Designing a minibinder against a Devosia DUF6950 family protein

How can a small protein cover a surface that is part greasy and part charged? This site on a DUF6950 family protein from an unclassified Devosia sets leucines and methionines beside arginines and an aspartate, spread over helix, strand and loop. Nonpolar groups gain from being hidden from water, whereas charges are costly to bury without a partner.

Target sequence: MSDLVTQHLRRWATTDFIWGETDCLMVLADYVLDRLGVDGAAHLRGRYRDRESCVALTGLDKGHEPVVAACCEIAGLARTIAPIRGDIGVLRLRKLEFGGLCLGDRWAAKTLDGLMMFDRPEIVAAWAVRG

Starting binder, 90 residues: DFFFLLDEEEMDEYFSEEEKEKYKEVKPKMLKFYERYKKILKKYEEGEDEEAEEEEDELIDDIKEEIEKYKDYPKVRGEYMLMKASFRFN

Predicted structure:
Amino acid sequence: MSDLVTQHLRRWATTDFIWGETDCLMVLADYVLDRLGVDGAAHLRGRYRDRESCVALTGLDKGHEPVVAACCEIAGLARTIAPIRGDIGVLRLRKLEFGGLCLGDRWAAKTLDGLMMFDRPEIVAAWAVRG
Amino acid sequence: DFFFLLDEEEMDEYFSEEEKEKYKEVKPKMLKFYERYKKILKKYEEGEDEEAEEEEDELIDDIKEEIEKYKDYPKVRGEYMLMKASFRFN
Repeated sequence: MSDLVTQHLRRWATTDFIWGETDCLMVLADYVLDRLGVDGAAHLRGRYRDRESCVALTGLDKGHEPVVAACCEIAGLARTIAPIRGDIGVLRLRKLEFGGLCLGDRWAAKTLDGLMMFDRPEIVAAWAVRG
Repeated sequence: DFFFLLDEEEMDEYFSEEEKEKYKEVKPKMLKFYERYKKILKKYEEGEDEEAEEEEDELIDDIKEEIEKYKDYPKVRGEYMLMKASFRFN
């Protein structure tokens, strides 16, 4: 029997990347909503439909951390410096940032190229998803 | 802890009857891909990097070909996508 983290990874693998619906931020919000019953991204969901409109609405091109932090604050999530499986965060690889889900020793992200897993990404910030 | 195969109970919970029949067809192919993956990892461990890189490219291409065959079965296709994402080559 798979846990909720794995169930969401299957959903990420099964669905296309759709801005405002199943992008790297919305899939994390869906996971938090499923686990805790709170939608930290309700103010953004369905409000953009491509990269250009996402950037215009959120300023995501200037960094993922402020956007994700605002959503996490709405959801009541505490920051953590020691993320565990099921926590979420903002990852950095070279110059690119991604929203990510902690798998334990690895992290996963929903990207334009599909589901990807990273062994040791730089962690810009992380939030505890407990419950 | 790297490979997300579904057992019979999980198949019943996750798939429709038609999807389950397709997954049962696919599962042995995924196991063969996994065996190829393990051989590639062993070649990297043995320092045969150039040969391993060629086999990695071929494996990824073959998996992508399988993914295309199952475009009408998104959940089954998704199992190939999950497997591909879980492979650690470097």

All structures here are computer models, and every effect on binding is predicted by evaluating them, with nothing measured. Each variant makes one substitution in the running best and is compared with it.

(1) Q: Binder P74, in helix 4, only grazes target T14. What does P74→T do? A: The variant is predicted to bind much more weakly, and it cannot be placed reliably on the target. So light a contact hardly explains the loss. Proline's rigid ring may instead help set the local shape of the binder. P74 stays.

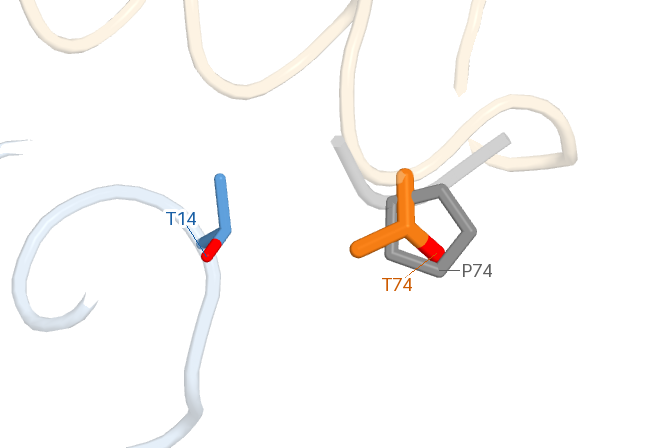
P74→T beside target T14, with the old side chain in gray, the new one in orange and target residues in blue. These views use one predicted model apiece and draw its polar contacts as dashes; the description keeps to bonds found in a majority of the models.

(2) Q: Binder F4, in the N-terminal loop, rests against target T6 and M117 and makes a backbone hydrogen bond to target R10. How does F4→V fare? A: It is predicted to bind more weakly, so F4 is kept. The hydrogen bond survives, but the packing is gone. Valine, though also nonpolar, is probably too short to reach the surface that the ring covers.

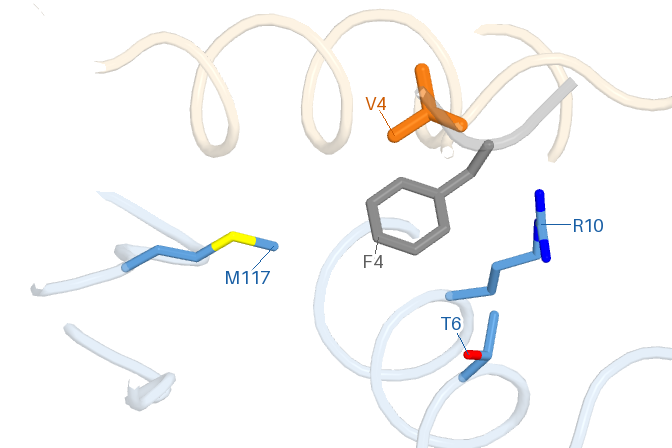
F4→V with target T6, R10 and M117.

(3) Q: The methyl group of binder A85, in helix 4, sits against target L115. What happens when A85→G removes it? A: The design is predicted to bind far more weakly, with no dependable binding geometry, and A85 remains. Glycine offers no side chain for packing and also tends to loosen helices, so either effect could be responsible.

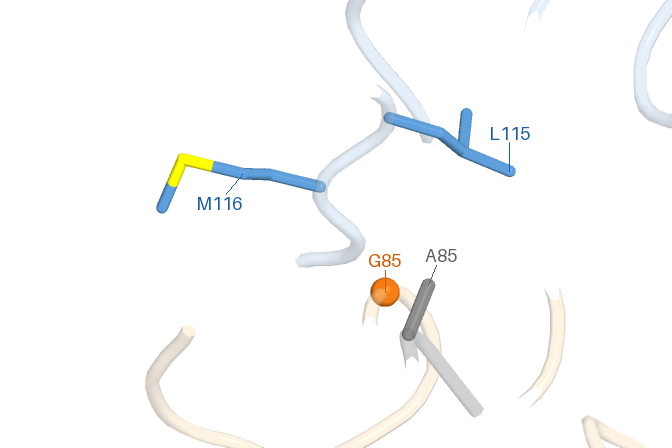
A85→G with target L115 and M116.

(4) Q: What about A85→S, which adds a hydroxyl to the side chain that meets target L115? A: This variant is also predicted to bind much more weakly, and its placement is uncertain. A hydroxyl may be costly to bury against leucine, and serine favors helices less than alanine does. Together, these two variants suggest a need for a nonpolar helix former. Alanine stays.

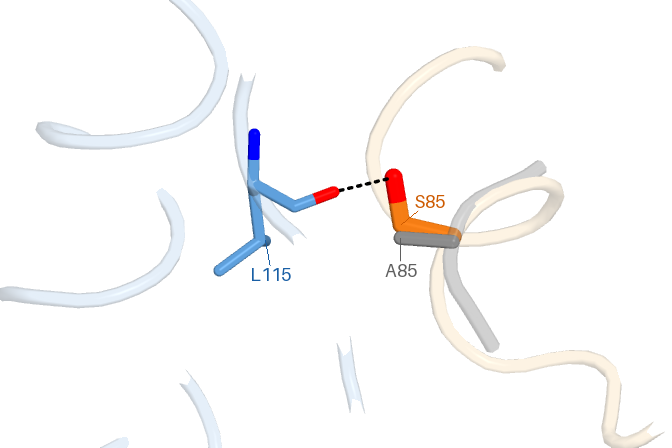
A85→S next to target L115.

(5) Q: Binder F89, in the C-terminal loop, has no consistent contact with the target. What follows from F89→L? A: The variant is predicted to bind more tightly and becomes the running best. Leucine makes no lasting contact either, so the contacts do not explain the gain. The smaller side chain might suit the binder's own structure near the end of helix 4.

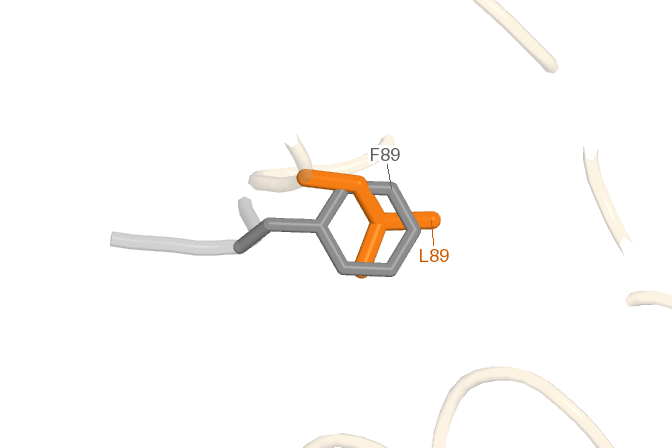
F89→L, with no target residue close enough to be drawn.

(6) Q: Binder M81, in helix 4, brushes target A13. What is the effect of introducing a positive charge with M81→K? A: The design is predicted to bind more tightly, and K81 joins L89 in the running best. Lysine brushes A13 just as lightly, leaving the cause unclear. Plausibly its hydrocarbon stem stands in for methionine while its charged tip stays in water.

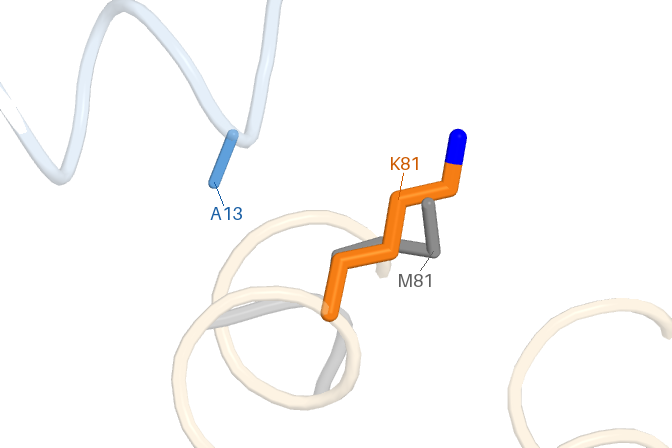
M81→K next to target A13.

(7) Q: Binder L82, in helix 4, lies against target L9 and R10. How does L82→R compare? A: It is predicted to bind far more weakly, and no convincing arrangement of the complex emerges. The likely difficulty is that a long, positive side chain replaces a nonpolar one between a leucine and another positive charge. L82 is retained.

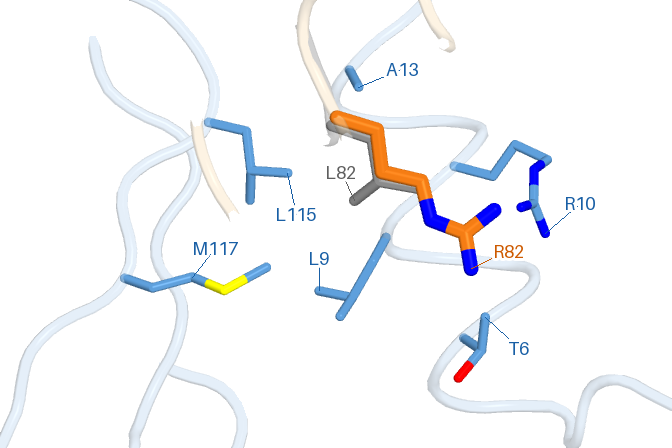
L82→R laid onto the earlier design's pose, among target T6, L9, R10, A13, L115 and M117.

(8) Q: Binder G78, in helix 4, makes glancing contact with target A13 and T14. What happens when G78→F puts an aromatic ring there? A: The variant is predicted to bind much more weakly and has no reliable docked position. Helix 4 probably passes too close to the target's helix to leave room for a ring. G78 stays.

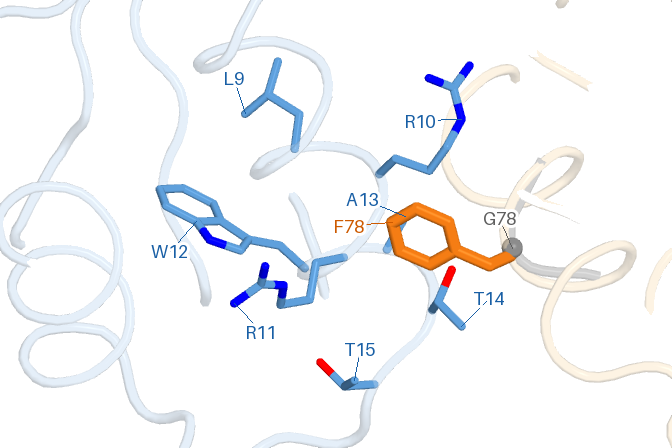
G78→F overlaid on the earlier design's pose, with target residues L9 through T15.

(9) Q: And what of G78→P, a more compact residue at the same spot by target A13 and T14? A: Again the design is predicted to bind far more weakly, with its position on the target unresolved. Proline adds bulk and lacks the amide hydrogen used in helical hydrogen bonds, so it may also distort helix 4. Both substitutions fit a close approach that suits glycine, which is kept.

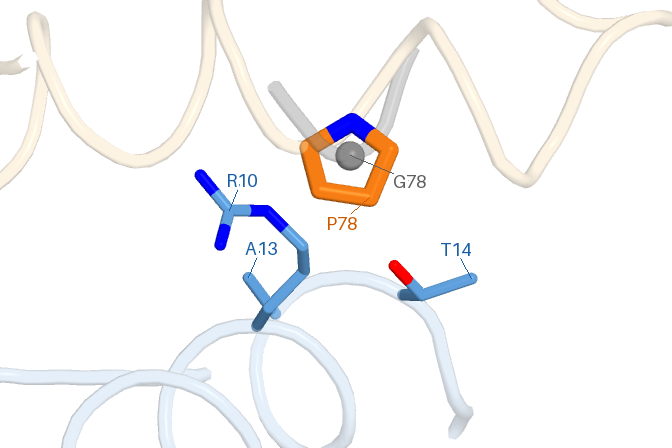
G78→P overlaid on the earlier design's pose, with target R10, A13 and T14.

(10) Q: Binder Y14, in helix 1, leans on target R10. What does Y14→G do? A: This variant is predicted to bind much more weakly and is set aside. Glycine makes no regular target contact, and binder F4 loses its packing with target L9. Binder R88 also rearranges, giving up packing with target D119 and moving its charge away from target R106 while gaining a backbone hydrogen bond to it. The tyrosine may both cover R10 and brace the wider interface.

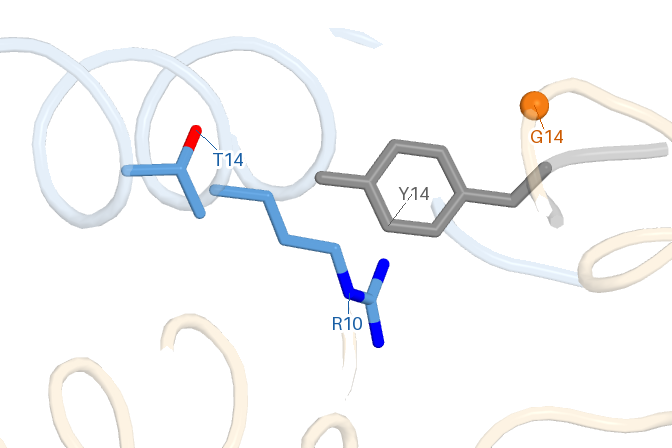
Y14→G with target R10 and T14.

(11) Q: Binder F87, in helix 4, just reaches target R106. Where does F87→M leave the design? A: It is predicted to bind about as tightly as before, so the running best keeps F87. Methionine has no persistent target contact. Elsewhere, binder A85 gains packing with target M117 while binder L82 loses it with target L9. The ring at position 87 seems to contribute little directly.

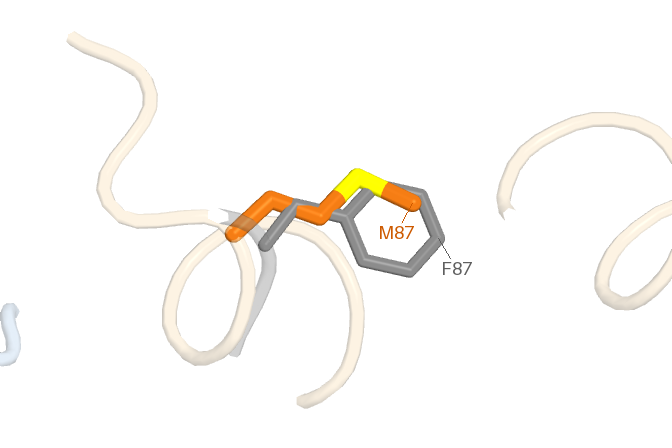
F87→M, with no target residue near enough to show.

(12) Q: Binder E10, in helix 1, touches target M1 and hydrogen-bonds to the backbone of target S2. What comes of E10→S? A: Predicted binding is essentially unchanged, and E10 stays. Serine lets go of the target's N-terminus, and packing also lapses between binder L82 and target L9 and between binder R88 and target D119. The contacts at the chain's end appear dispensable, perhaps because water replaces them easily.

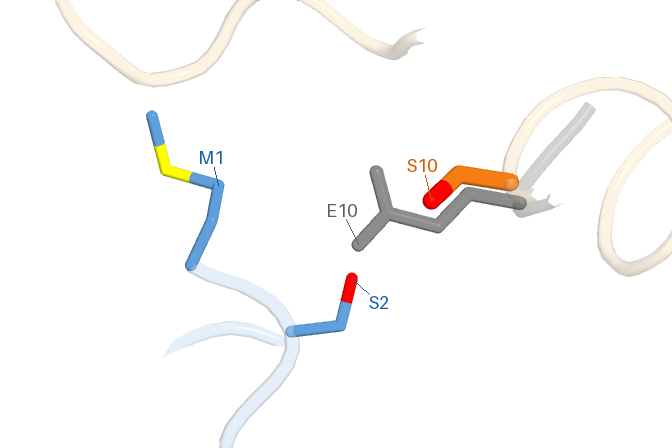
E10→S with target M1 and S2.

(13) Q: Suppose the same glutamate, beside target M1 and S2, gives way to a ring through E10→H. What then? A: The variant is predicted to bind more weakly and is not carried forward. Histidine lies against both M1 and S2 and hydrogen-bonds to their backbones. However, binder R88 loses its salt bridge and packing with target D119, along with its closeness to the charge of target R106. Since serine is tolerated, the cost probably comes from accommodating histidine, perhaps through that lost salt bridge, more than from removing glutamate.

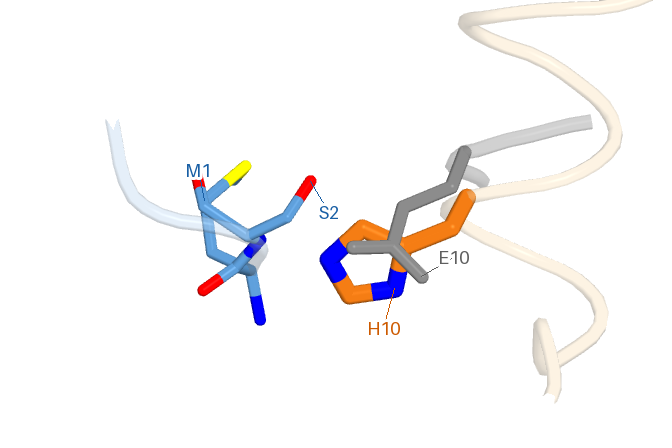
E10→H with target M1 and S2.

(14) Q: Binder E79, in helix 4, lies along target R10 and forms a salt bridge with it. How does E79→W fare? A: It is predicted to bind far more weakly, so E79 remains. Tryptophan contacts target R10 and T14, but the binder shifts, and its F4 loses both the packing with target T6 and L9 and the backbone hydrogen bond to R10. The ring apparently cannot make up for the lost charge pairing, and its bulk may displace the binder.

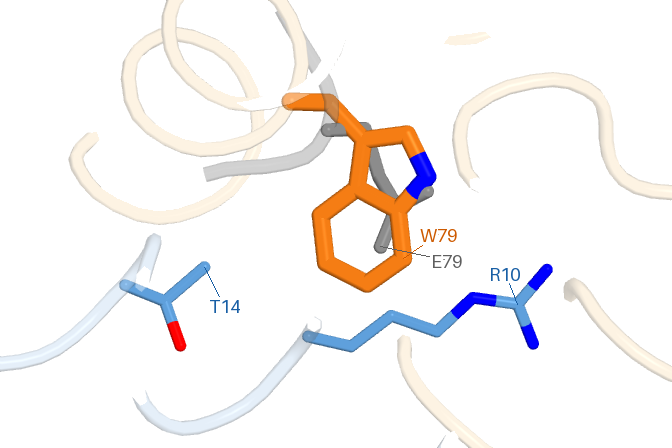
E79→W with target R10 and T14.

(15) Q: The ring of binder Y14 rests on the positively charged target R10. What if Y14→D offers a negative charge in its place? A: The design is predicted to bind much more weakly, and Y14 stays. Aspartate finds no stable target contact. Binder F4 and R88 change as they do with glycine here, and binder N90 gains contacts with target F118 and the backbone of M117. Both replacements suggest that this position needs tyrosine's reach and broad face.

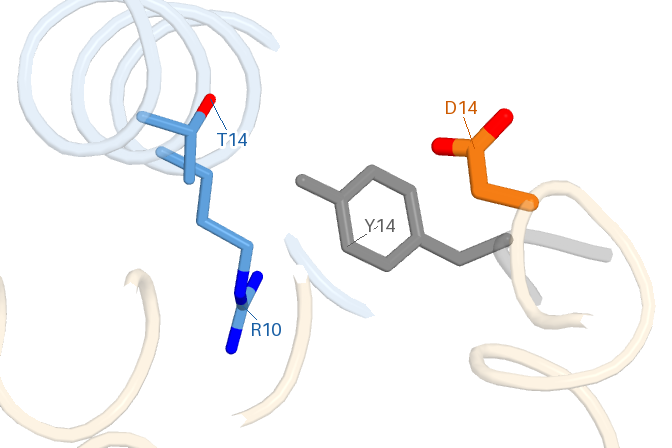
Y14→D with target R10 and T14.

(16) Q: Binder F3, in the N-terminal loop, makes no sustained contact with the target. What is the result of F3→E? A: The variant is predicted to bind more tightly, and E3 enters the running best. Glutamate has no sustained contact in this model either, and binder L82 loses its packing with target L9, so the contacts give no explanation. Trading an unused greasy ring for a negative charge may suit a site that bears arginines.

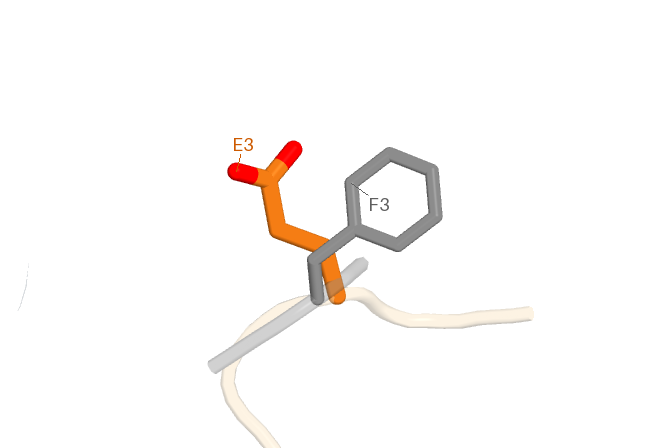
F3→E, with no target residue within drawing distance.

(17) Q: Binder E35, in helix 2, has no regular partner on the target. What does shortening it through E35→D do? A: The two designs are predicted to bind about equally well, and E35 is kept. Aspartate also has no target partner. Preserving the charge at a position outside the interface probably changes little that the target encounters.

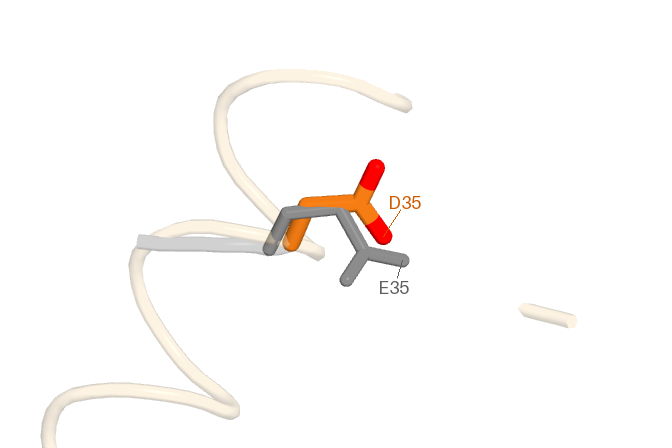
E35→D, with no target residue close enough to appear.

(18) Q: Binder S86, in helix 4, sits against target M117 and makes a backbone hydrogen bond to target R106. How does S86→A turn out? A: It is predicted to bind more tightly and is carried forward. Alanine keeps the M117 contact without the hydrogen bond, and neighboring binder A85 gains packing with target M116 and M117. Removing the hydroxyl may steady the helix and let it settle closer to this nonpolar strand.

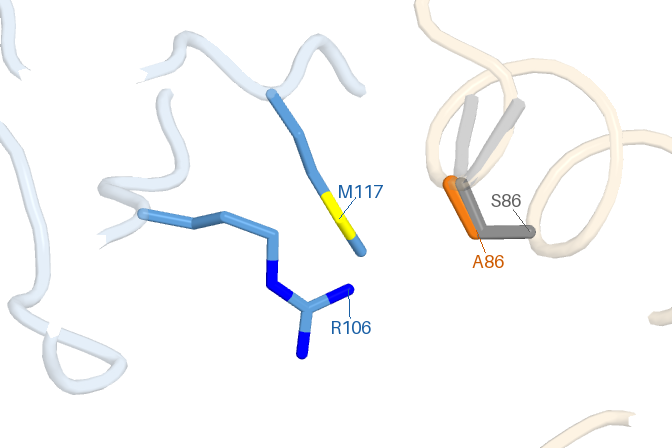
S86→A with target R106 and M117.

The overall best design combines F89→L, M81→K, F3→E and S86→A. It is predicted to bind much more tightly than the starting design, and its interface is modelled with confidence.

Final sequence: DFEFLLDEEEMDEYFSEEEKEKYKEVKPKMLKFYERYKKILKKYEEGEDEEAEEEEDELIDDIKEEIEKYKDYPKVRGEYKLMKAAFRLN

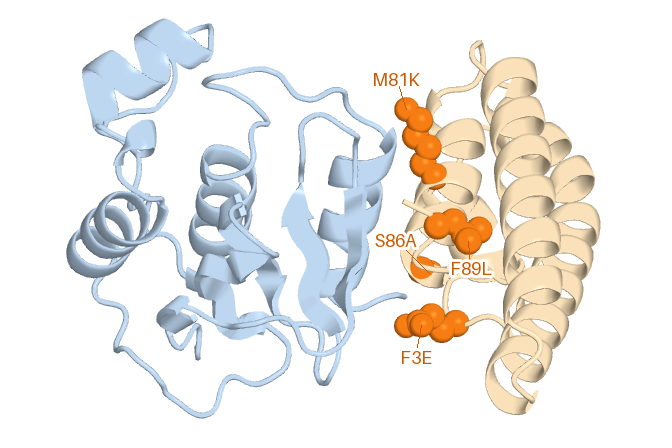
The whole final complex, with the target in pale blue, the binder in pale orange and the side chains that differ from the start as orange spheres.

What, then, does this target want from a binder? The predictions favor surrounding target R10 with both packing and an opposite charge. Binder Y14 supplies an aromatic face, L82 and the untested L6 supply nonpolar side chains, and E79 supplies the salt bridge. Binder F4 adds a backbone hydrogen bond to R10 while its large ring reaches target T6, L9 and M117.

Where helix 4 runs close to the target, the predictions favor small residues: glycine at binder position 78, near target A13 and T14, and alanines at 85 and 86, against the target strand from L115 to M117. Charged side chains appear to suit the margins. In the final model, binder K81 rests on target A13, binder R88 pairs with target D119, and binder E3 pairs with target R106, although that salt bridge is not seen when E3 is first introduced. Leucine is favored over phenylalanine at binder position 89, for no reason evident in the contacts.

On the binder, the predictions argue against shrinking F4 or Y14, putting a positive charge at 82, trading the acid at 79 for a bulky ring, or placing phenylalanine or proline at 78. They also disfavor glycine or serine at 85, threonine in place of P74, and histidine at 10. A new local contact should be judged by what happens across the whole modelled interface, since it can come at the expense of others.